The target is the Retrotransposon Copia-like N-terminal domain-containing protein of Cryphonectria parasitica EP155.

Target sequence: MDPEQAEGVTTRSAAAKAKARAEATIGPAIKDEDVDWTEIQLDKTQMLTATNYRTWKVTVASMMDLAGIPQAEDAVLTPKADQRLGVRLRKTISTDILKRFANITSGMELWQALLDTYGTTGPASQMSWFCELMNLKLKNDPIEYCSKFRSLVADIHGANVPFAGTLACLMFVQGVSQARPEWAARARTTLRTTPSTPLSDLISDLTDEFVVQEAGKGGSKEGKKAMNSTSGSKTRDSWKKDRW

Starting minibinder sequence: REEEVEEEEEEEEELIEELRVFAFFLIEARREFKKDNDDDDGHDGDPDDPKDDRRRRIDYLFDLEELLDELLEDAERRRRRRRRRRRKEEEEER

The two are predicted to dock like this:
């Protein structure tokens, strides 16, 4: 599921801006009286925060379209309409964020500054995604871990954030290291030998190992007996050292 | 044959560039985690999640840095082997 905002923002080129500008200059500038300002209103729960830019943008862009303000970057508004857009946009933004843009009175300038700051290529998005990947760890369900990891990587790529495949593999292995340290050691060796190893190969290898482990548990019961000591915490060291 | 060498060089340069971008990003991540640590000079009372989270993040970054260094070293070694092989081929041509 690729974020729509990545394509909408990053594919606007100078040529697209020139074409939109040419189409807009056929008509007159958008006047204050031609805009339905009642369409641009948000509930306080929908206001822009650091974590909801994509949802906020889609909502506000739709309201601007319904109000009569097209989403072309070079839409031409009269100065009065542009100032009033600025007032309306400021009411959709949380106070913490608004302080950063206090010196921008133009509505179209504010709209673009928000896009530049909170768009998918902004530094805050990169750090947020990196922190999410760092927090993701394999626990008891390798299918869930792999699914969440793939989803995060897909979101990063859909946002056009540079994120190398080798880096994704390193972070994938790191998230497995505590649960399966010996698998992780082998995966690191593979990455050193073959840095182009695709993430899908690591995912397949990890999930295959859990399928084999599940079948062994059903057949042998040794895994249960090893974990059967209710003081499993006191035998933690053996589990951490060498489960294998 | 020459096509194979060009492909290896391109792959190595892409890998090195990827790893450099990641190293730069790790520097930024360390700065952000450092800010959190300044508020928590942490000494006595510590069995809570904040100290475990701090140690976990530090360990994570060290492990990534080590892996990154190993990958960069291996890539440089392969680059040196290619240059040595190319020099031998030029000498044989003469």
């Amino acid at each position: 599921m690729d974020p729509e905002q990545a394509e909408g923002v990053t594919t606007r080129s100078a040529a697209a801006k020139a074409k939109a500008r040419a189409e807009a200059t056929i008509g007159p500038a958008i006047k204050d009286e031609d805009v339905d300002w009642t369409e641009i209103q948000l509930d306080k729960t929908q206001m822009l925060t650091a974590t909801n830019y994509r949802t906020w943008k889609v909502t506000v862009a739709s309201m601007m379209d319904l109000a009569g303000i097209p989403q072309a970057e070079d839409a031409v508004l009269t100065p009065k309409a542009d100032q009033r857009l600025g007032v309306r946009l400021r009411k959709t933004i949380s106070t913490d964020i608004l302080k950063r843009f206090a010196n921008i009175t133009s509505g179209m300038e504010l709209w673009q500054a928000l896009l530049d700051t909170y768009g998918t290529t902004g530094p805050a998005s990169q750090m947020s995604w990196f922190c999410e990947l760092m927090n993701l760890k394999l626990k008891n369900d390798p299918i869930e871990y792999c699914s969440k990891f793939r989803s995060l990587v897909a979101d990063i790529h859909g946002a056009n954030v540079p994120f190398a495949g080798t880096l994704a593999c390193l972070m994938f292995v790191q998230g497995v290291s505590q649960a399966r340290p010996e698998w992780a050691a082998r995966a690191r060796t593979t990455l050193r030998t073959t840095p182009s190893t695709p993430l899908s190969d690591l995912i397949s290898d990890l999930t295959d190992e859990f399928v084999v482990q599940e079948a062994g548990k059903g057949g042998s019961k040794e895994g249960k007996k090893a974990m059967n000591s209710t003081s499993g915490s006191k035998t933690r060291d053996s589990w951490k050292k060498d489960r294998w | 044959r020459e096509e194979e060498v060009e492909e290896e060089e391109e792959e190595e340069e892409e890998l090195i560039e990827e790893l450099r971008v990641f190293a730069f990003f790790l520097i930024e991540a360390r700065r952000e985690f450092k800010k959190d640590n300044d508020d928590d000079d942490g000494h006595d009372g510590d069995p809570d999640d904040p100290k475990d989270d701090r140690r976990r993040r530090i360990d994570y970054l060290f492990d990534l840095e080590e892996l990154l260094d190993e990958l960069l070293e291996d890539a440089e070694r392969r680059r040196r082997r290619r240059r040595r092989r190319r020099r031998k081929e030029e000498e044989e041509e003469r």

Every structure and every effect on binding described here was predicted by computation, not measured.

The first round made R57H and L67Q in the binder's second helix. R57 had rested on the target's M134, and L67 on its L170 and R188. The pair was predicted to strengthen binding, and the variant became the incumbent, the design on which further substitutions were made. Both new residues kept the old contacts. H57 also reached the target's C131 and hydrogen-bonded to N135, while Q67 hydrogen-bonded to the target's Q174 and R188. Adding polar partners without sacrificing packing probably helped, though neither substitution was tested alone.

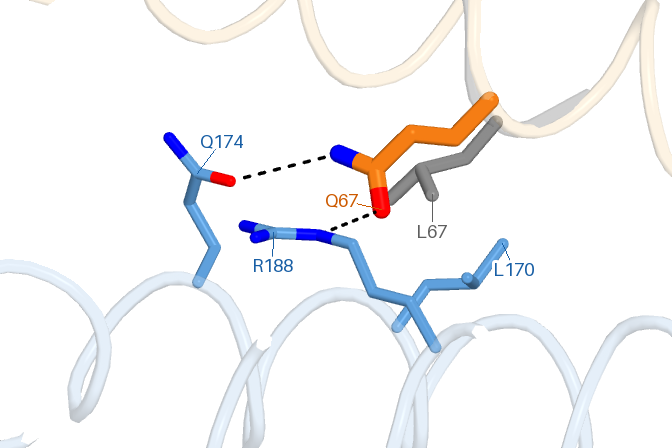
L67Q, with the old side chain in gray, the new one in orange, and target residues L170, Q174 and R188 in blue. Dashes in these pictures mark polar contacts in a single prediction; the discussion ignores those that don't recur across predictions.

Round two combined F25N, E28I and F33V in the first helix with D63R in the second. F33 had lain against the target's M127 and C131, F25 and D63 had grazed its P123 and Q174 respectively, and E28 had no consistent partner. Predicted binding weakened sharply, and the variant was dropped. It could not be placed reliably on the target, perhaps because losing two aromatic rings removed too much nonpolar surface.

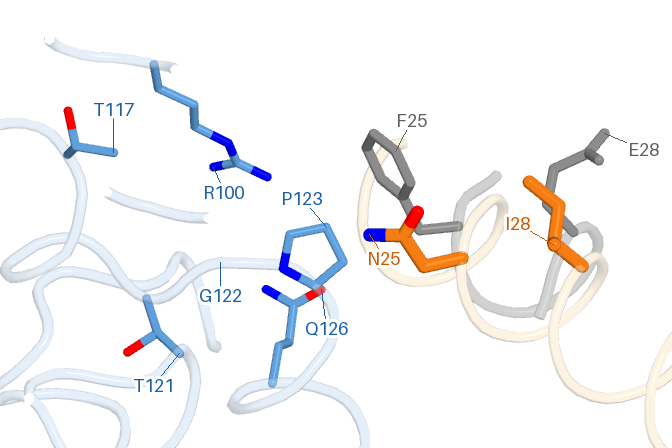
F25N and E28I, with target residues including T121, G122, P123 and Q126.

Next came F22Y and L64R, one in each helix. F22 had touched the target's L167, and L64 had sat among its L167, L170 and M171. These substitutions were predicted to be severely damaging, so the incumbent stood. No dependable bound arrangement emerged, but burying a charged arginine in so hydrophobic a patch was a plausible cause.

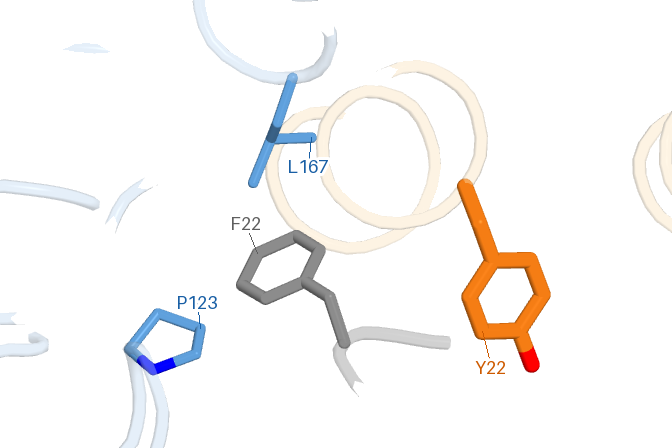
F22Y, with target residues P123 and L167.

Round four introduced F22N and E32M in the first helix and L61I and D74F in the second. F22 had contacted the target's L167 and L61 its M134, while D74 had formed a salt bridge with its R192. E32 had made no lasting contact. Together the four were predicted to boost binding, and all were carried forward. N22 stayed against the target's L167 and hydrogen-bonded to the backbone of A164. M32 settled on the target's P123 and M127, I61 spanned its F130 and M134, and F74 only brushed R192. Elsewhere, the binder's E18 gained a hydrogen bond to the target's T166 backbone, and its own L26 and A29 packed more widely. These gains apparently outweighed the loss of the salt bridge, of Q67's hydrogen bonds and of the contact between binder L71 and target L170, but no single substitution could be credited.

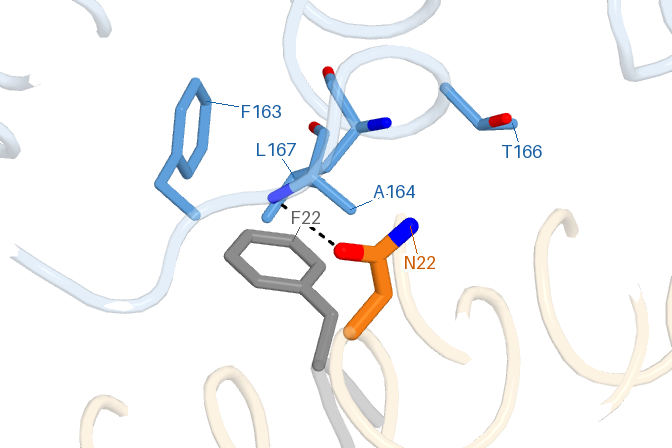
F22N, with target residues F163, A164, T166 and L167.

In round five, the first helix received E18I and L26A. E18 had bonded to the target's T166 backbone, and L26 had leaned on its F130 and L167. The change was predicted to diminish binding greatly and was not kept. With no trustworthy model of the complex, the cause remained uncertain, although an isoleucine side chain cannot hydrogen-bond and alanine would fill little of the space left by leucine.

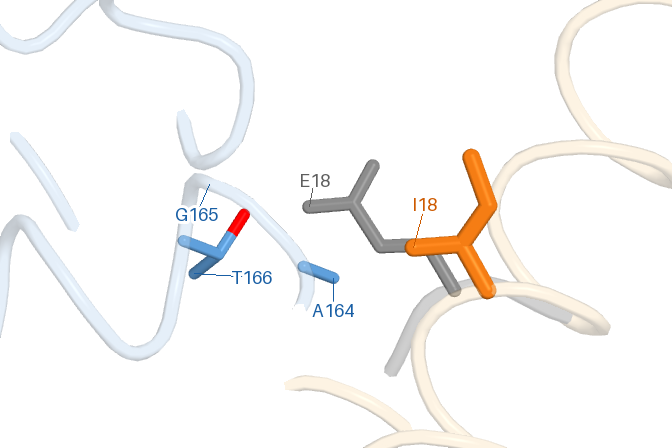
E18I, with target residues A164, G165 and T166.

Round six made L64M and L68F in the second helix. Both leucines had touched the target's L170, and L64 also its L167 and M171. Binding was predicted to weaken greatly, and the leucines stayed. M64 had traded the target's L167 for Q174, while F68 lay across its T166, L167 and L170. The contacts alone did not explain so large a loss, though the longer and bulkier side chains may have fitted the patch less well.

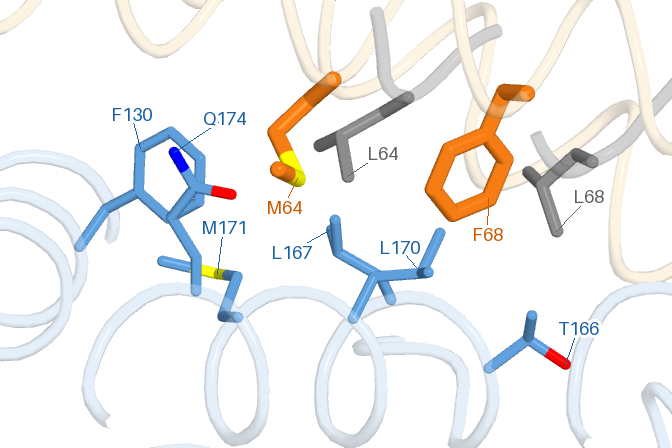
L64M and L68F, with target residues including T166, L167, L170, M171 and Q174.

L19N, N22H, H57F and E70W made up round seven. In the first helix, L19 had touched the target's T166, and N22 had engaged its A164 backbone and L167. In the second, H57 had met the target's C131, M134 and N135, and E70 had paired with its R192. The set was predicted to be highly damaging and was discarded. No credible placement was found, possibly because a salt bridge, hydrogen bonds and a nonpolar contact were all disturbed at once.

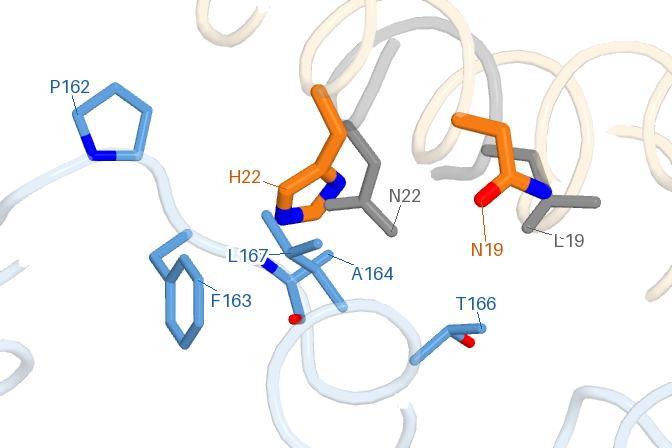
N22H and L19N, with target residues P162, F163, A164, T166 and L167.

Round eight paired E18T with Y60W. E18 had supplied the hydrogen bond to the target's T166 backbone, and Y60, in the second helix, had nestled against its M134, M171 and Q174. A steep fall in binding was predicted, leaving the incumbent in place. The variant's position on the target was unresolved. Threonine may have been too short to reach the backbone, or tryptophan the wrong shape for the tyrosine's site.

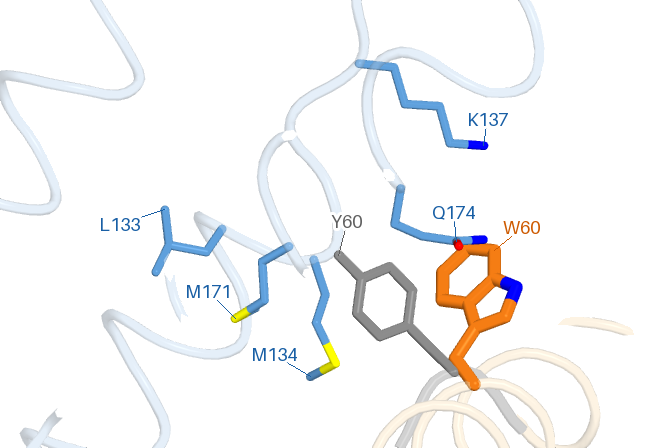
Y60W, with target residues L133, M134, K137, M171 and Q174.

The ninth round changed two neighbors on the second helix, through H57Y and Y60N. H57 had touched the target's C131 and M134 and bonded to N135, while Y60 had covered its M134, M171 and Q174. This pair was predicted to diminish binding and was set aside. Y57 preserved the hydrogen bond but left the target's C131, N60 fell short of M171, and the binder's F33 lost touch with target M134. Thinner packing was the likely cost, and relief of a like-charge approach between binder R56 and target K137 evidently did not repay it.

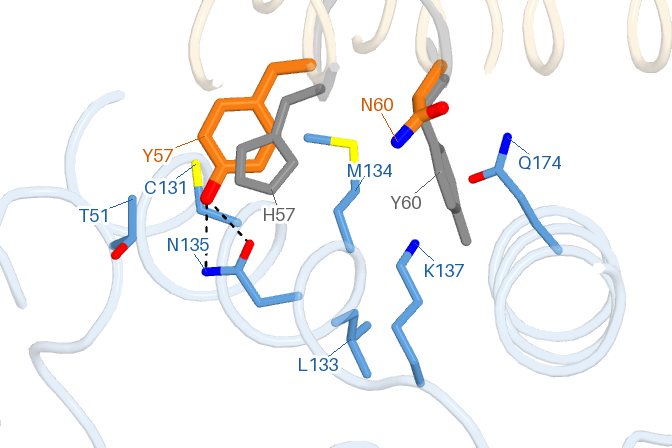
H57Y and Y60N, with target residues including C131, M134, N135, K137 and Q174.

Round ten tried E18T with Y60F, again replacing the glutamate bonded to the target's T166 and the tyrosine lying on its M134, M171 and Q174. The combination was predicted to weaken binding drastically, and the incumbent remained. No reliable complex was obtained even with the ring preserved. The tyrosine hydroxyl may have mattered, but E18T could equally have accounted for both this result and that of round eight.

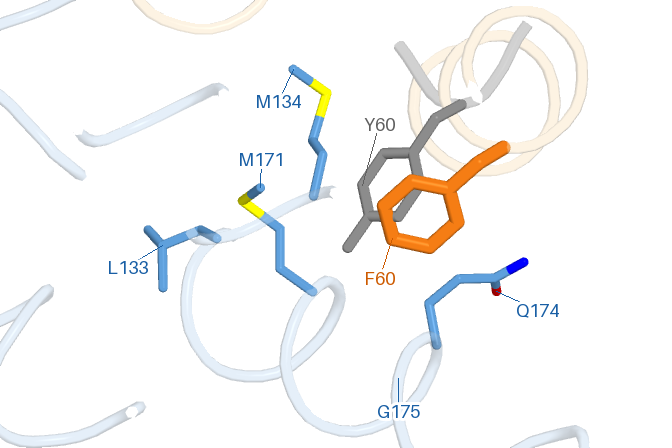
Y60F, with target residues L133, M134, M171, Q174 and G175.

In round eleven, A29M and D39E altered the first helix. A29 had sat against the target's M127 and F130, whereas D39 had no regular contact. The substitutions were predicted to be advantageous, and both entered the incumbent. M29 lay on the target's Q126 and F130, and E39 still had no partner. The binder's D36 also came to rest on target M127, and Q67 recovered its hydrogen bond to target R188. Methionine's longer nonpolar reach seemed the likelier source of the gain, although it was not isolated.

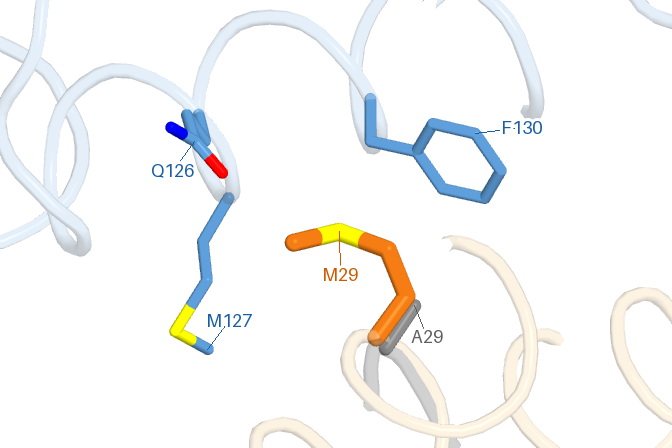
A29M, with target residues Q126, M127 and F130.

Round twelve brought E8F to the first helix and L71I to the second. E8 had made no persistent contact, and L71 had touched the target's R192. The pair was predicted to be tolerated, with binding essentially unchanged, and was not adopted. F8 found no partner, while I71 added the target's L170, L191 and P195, and the binder's M29 reached target M127. E18, however, lost its hydrogen bond to the target's backbone, which may have offset the broader packing.

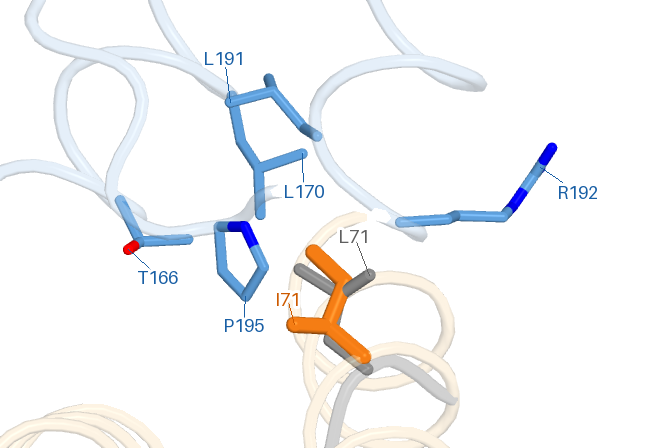
L71I, with target residues T166, L170, L191, R192 and P195.

Y60K and D63H followed in the second helix. Y60 had packed against the target's M134, M171 and Q174, and D63 had only skimmed Q174. They were predicted to diminish binding severely, and neither was retained. K60 hydrogen-bonded to the target's M134 backbone but lost M171 and lay near K137. H63 made no stable contact, and Q67's bond to target R188 disappeared. Lost aromatic packing and repulsion between the lysines probably both contributed.

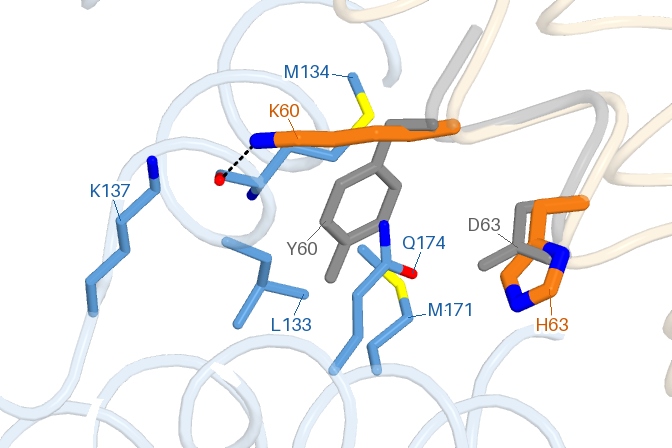
Y60K and D63H, with target residues L133, M134, K137, M171 and Q174.

Round fourteen combined V21Q with Y60R. V21, in the first helix, had lightly touched the target's P162, and Y60 had occupied its site on M134, M171 and Q174 of the target. Weaker binding was predicted, so the incumbent was kept. Q21 remained marginal, and R60, like the lysine, missed the target's M171 and brought positive charge near K137. The binder's D63 and L64 gained a hydrogen bond and packing, respectively, with target Q174, which may have softened the loss.

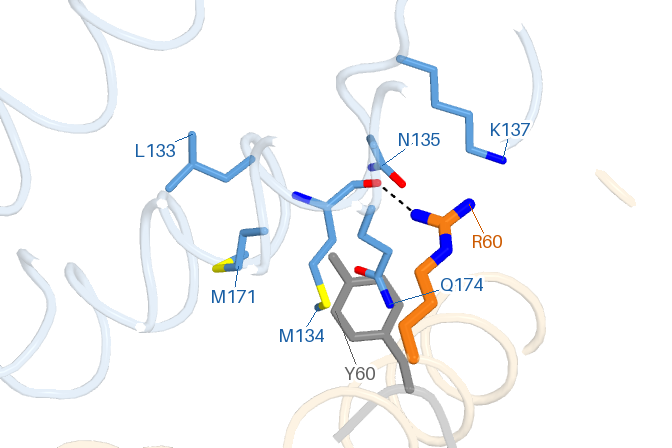
Y60R, with target residues including M134, K137, M171 and Q174.

Round fifteen made F25W, M32W and F33L in the first helix and Y60W in the second. F25 had been cradled by the target's F130, V161, P162, F163 and L167. M32 had touched the target's P123 and M127, F33 its M127, C131 and M134, and Y60 its M134, M171 and Q174. The set was predicted to be very damaging and was rejected. W25 and W32 kept the old contacts, and W25 added a hydrogen bond to target Q126. L33, however, held only the target's M127, W60 exchanged its M171 and Q174 contacts for target K137, and the binder's D36 left M127. Poorer packing at positions 33 and 60 probably outweighed the new bond.

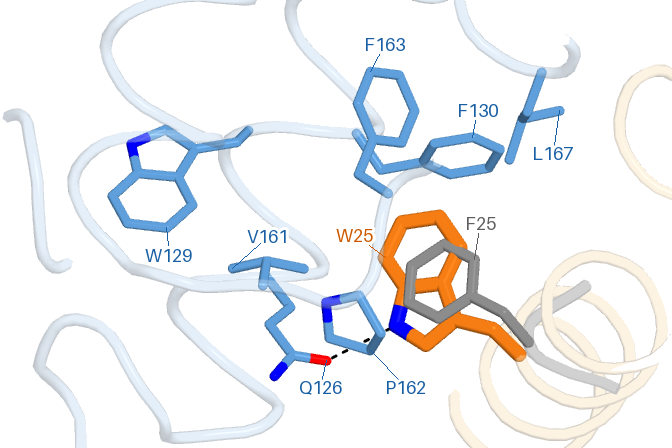
F25W, with target residues including Q126, F130, V161, P162, F163 and L167.

The best design was the incumbent from round eleven, carrying F22N, A29M, E32M, D39E, R57H, L61I, L67Q and D74F. It was predicted to bind far better than the start, with moderate confidence in the modelled interface.

Final sequence: REEEVEEEEEEEEELIEELRVNAFFLIEMRRMFKKDNDEDDGHDGDPDDPKDDRRRHIDYIFDLEEQLDELLEFAERRRRRRRRRRRKEEEEER

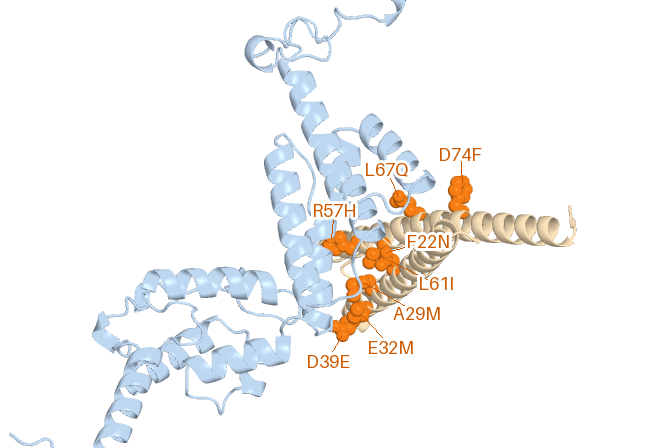
The final complex, with the target in pale blue, the binder in pale orange and side chains that differ from the start as orange spheres.

The predictions favored a binder that covered the target's hydrophobic M127, F130, M134, L167, L170 and M171 with well-fitted side chains: aromatic F25, F33 and Y60, aliphatic L26, I61 and L64, and flexible M29 and M32. Around these they favored polar binder residues with matching target partners: E18 and N22 for the backbone of T166 and A164, H57 for N135, Q67 for R188 and E70 for R192. They disfavored variants that shrank the binder's nonpolar residues at 25, 26 or 33, removed those polar pairings, added charge or bulk around position 64, or put positive charge beside the target's K137. Every variant that replaced Y60 was predicted to bind less well. Because substitutions always came in groups, these preferences were firmer for the combinations than for any one position.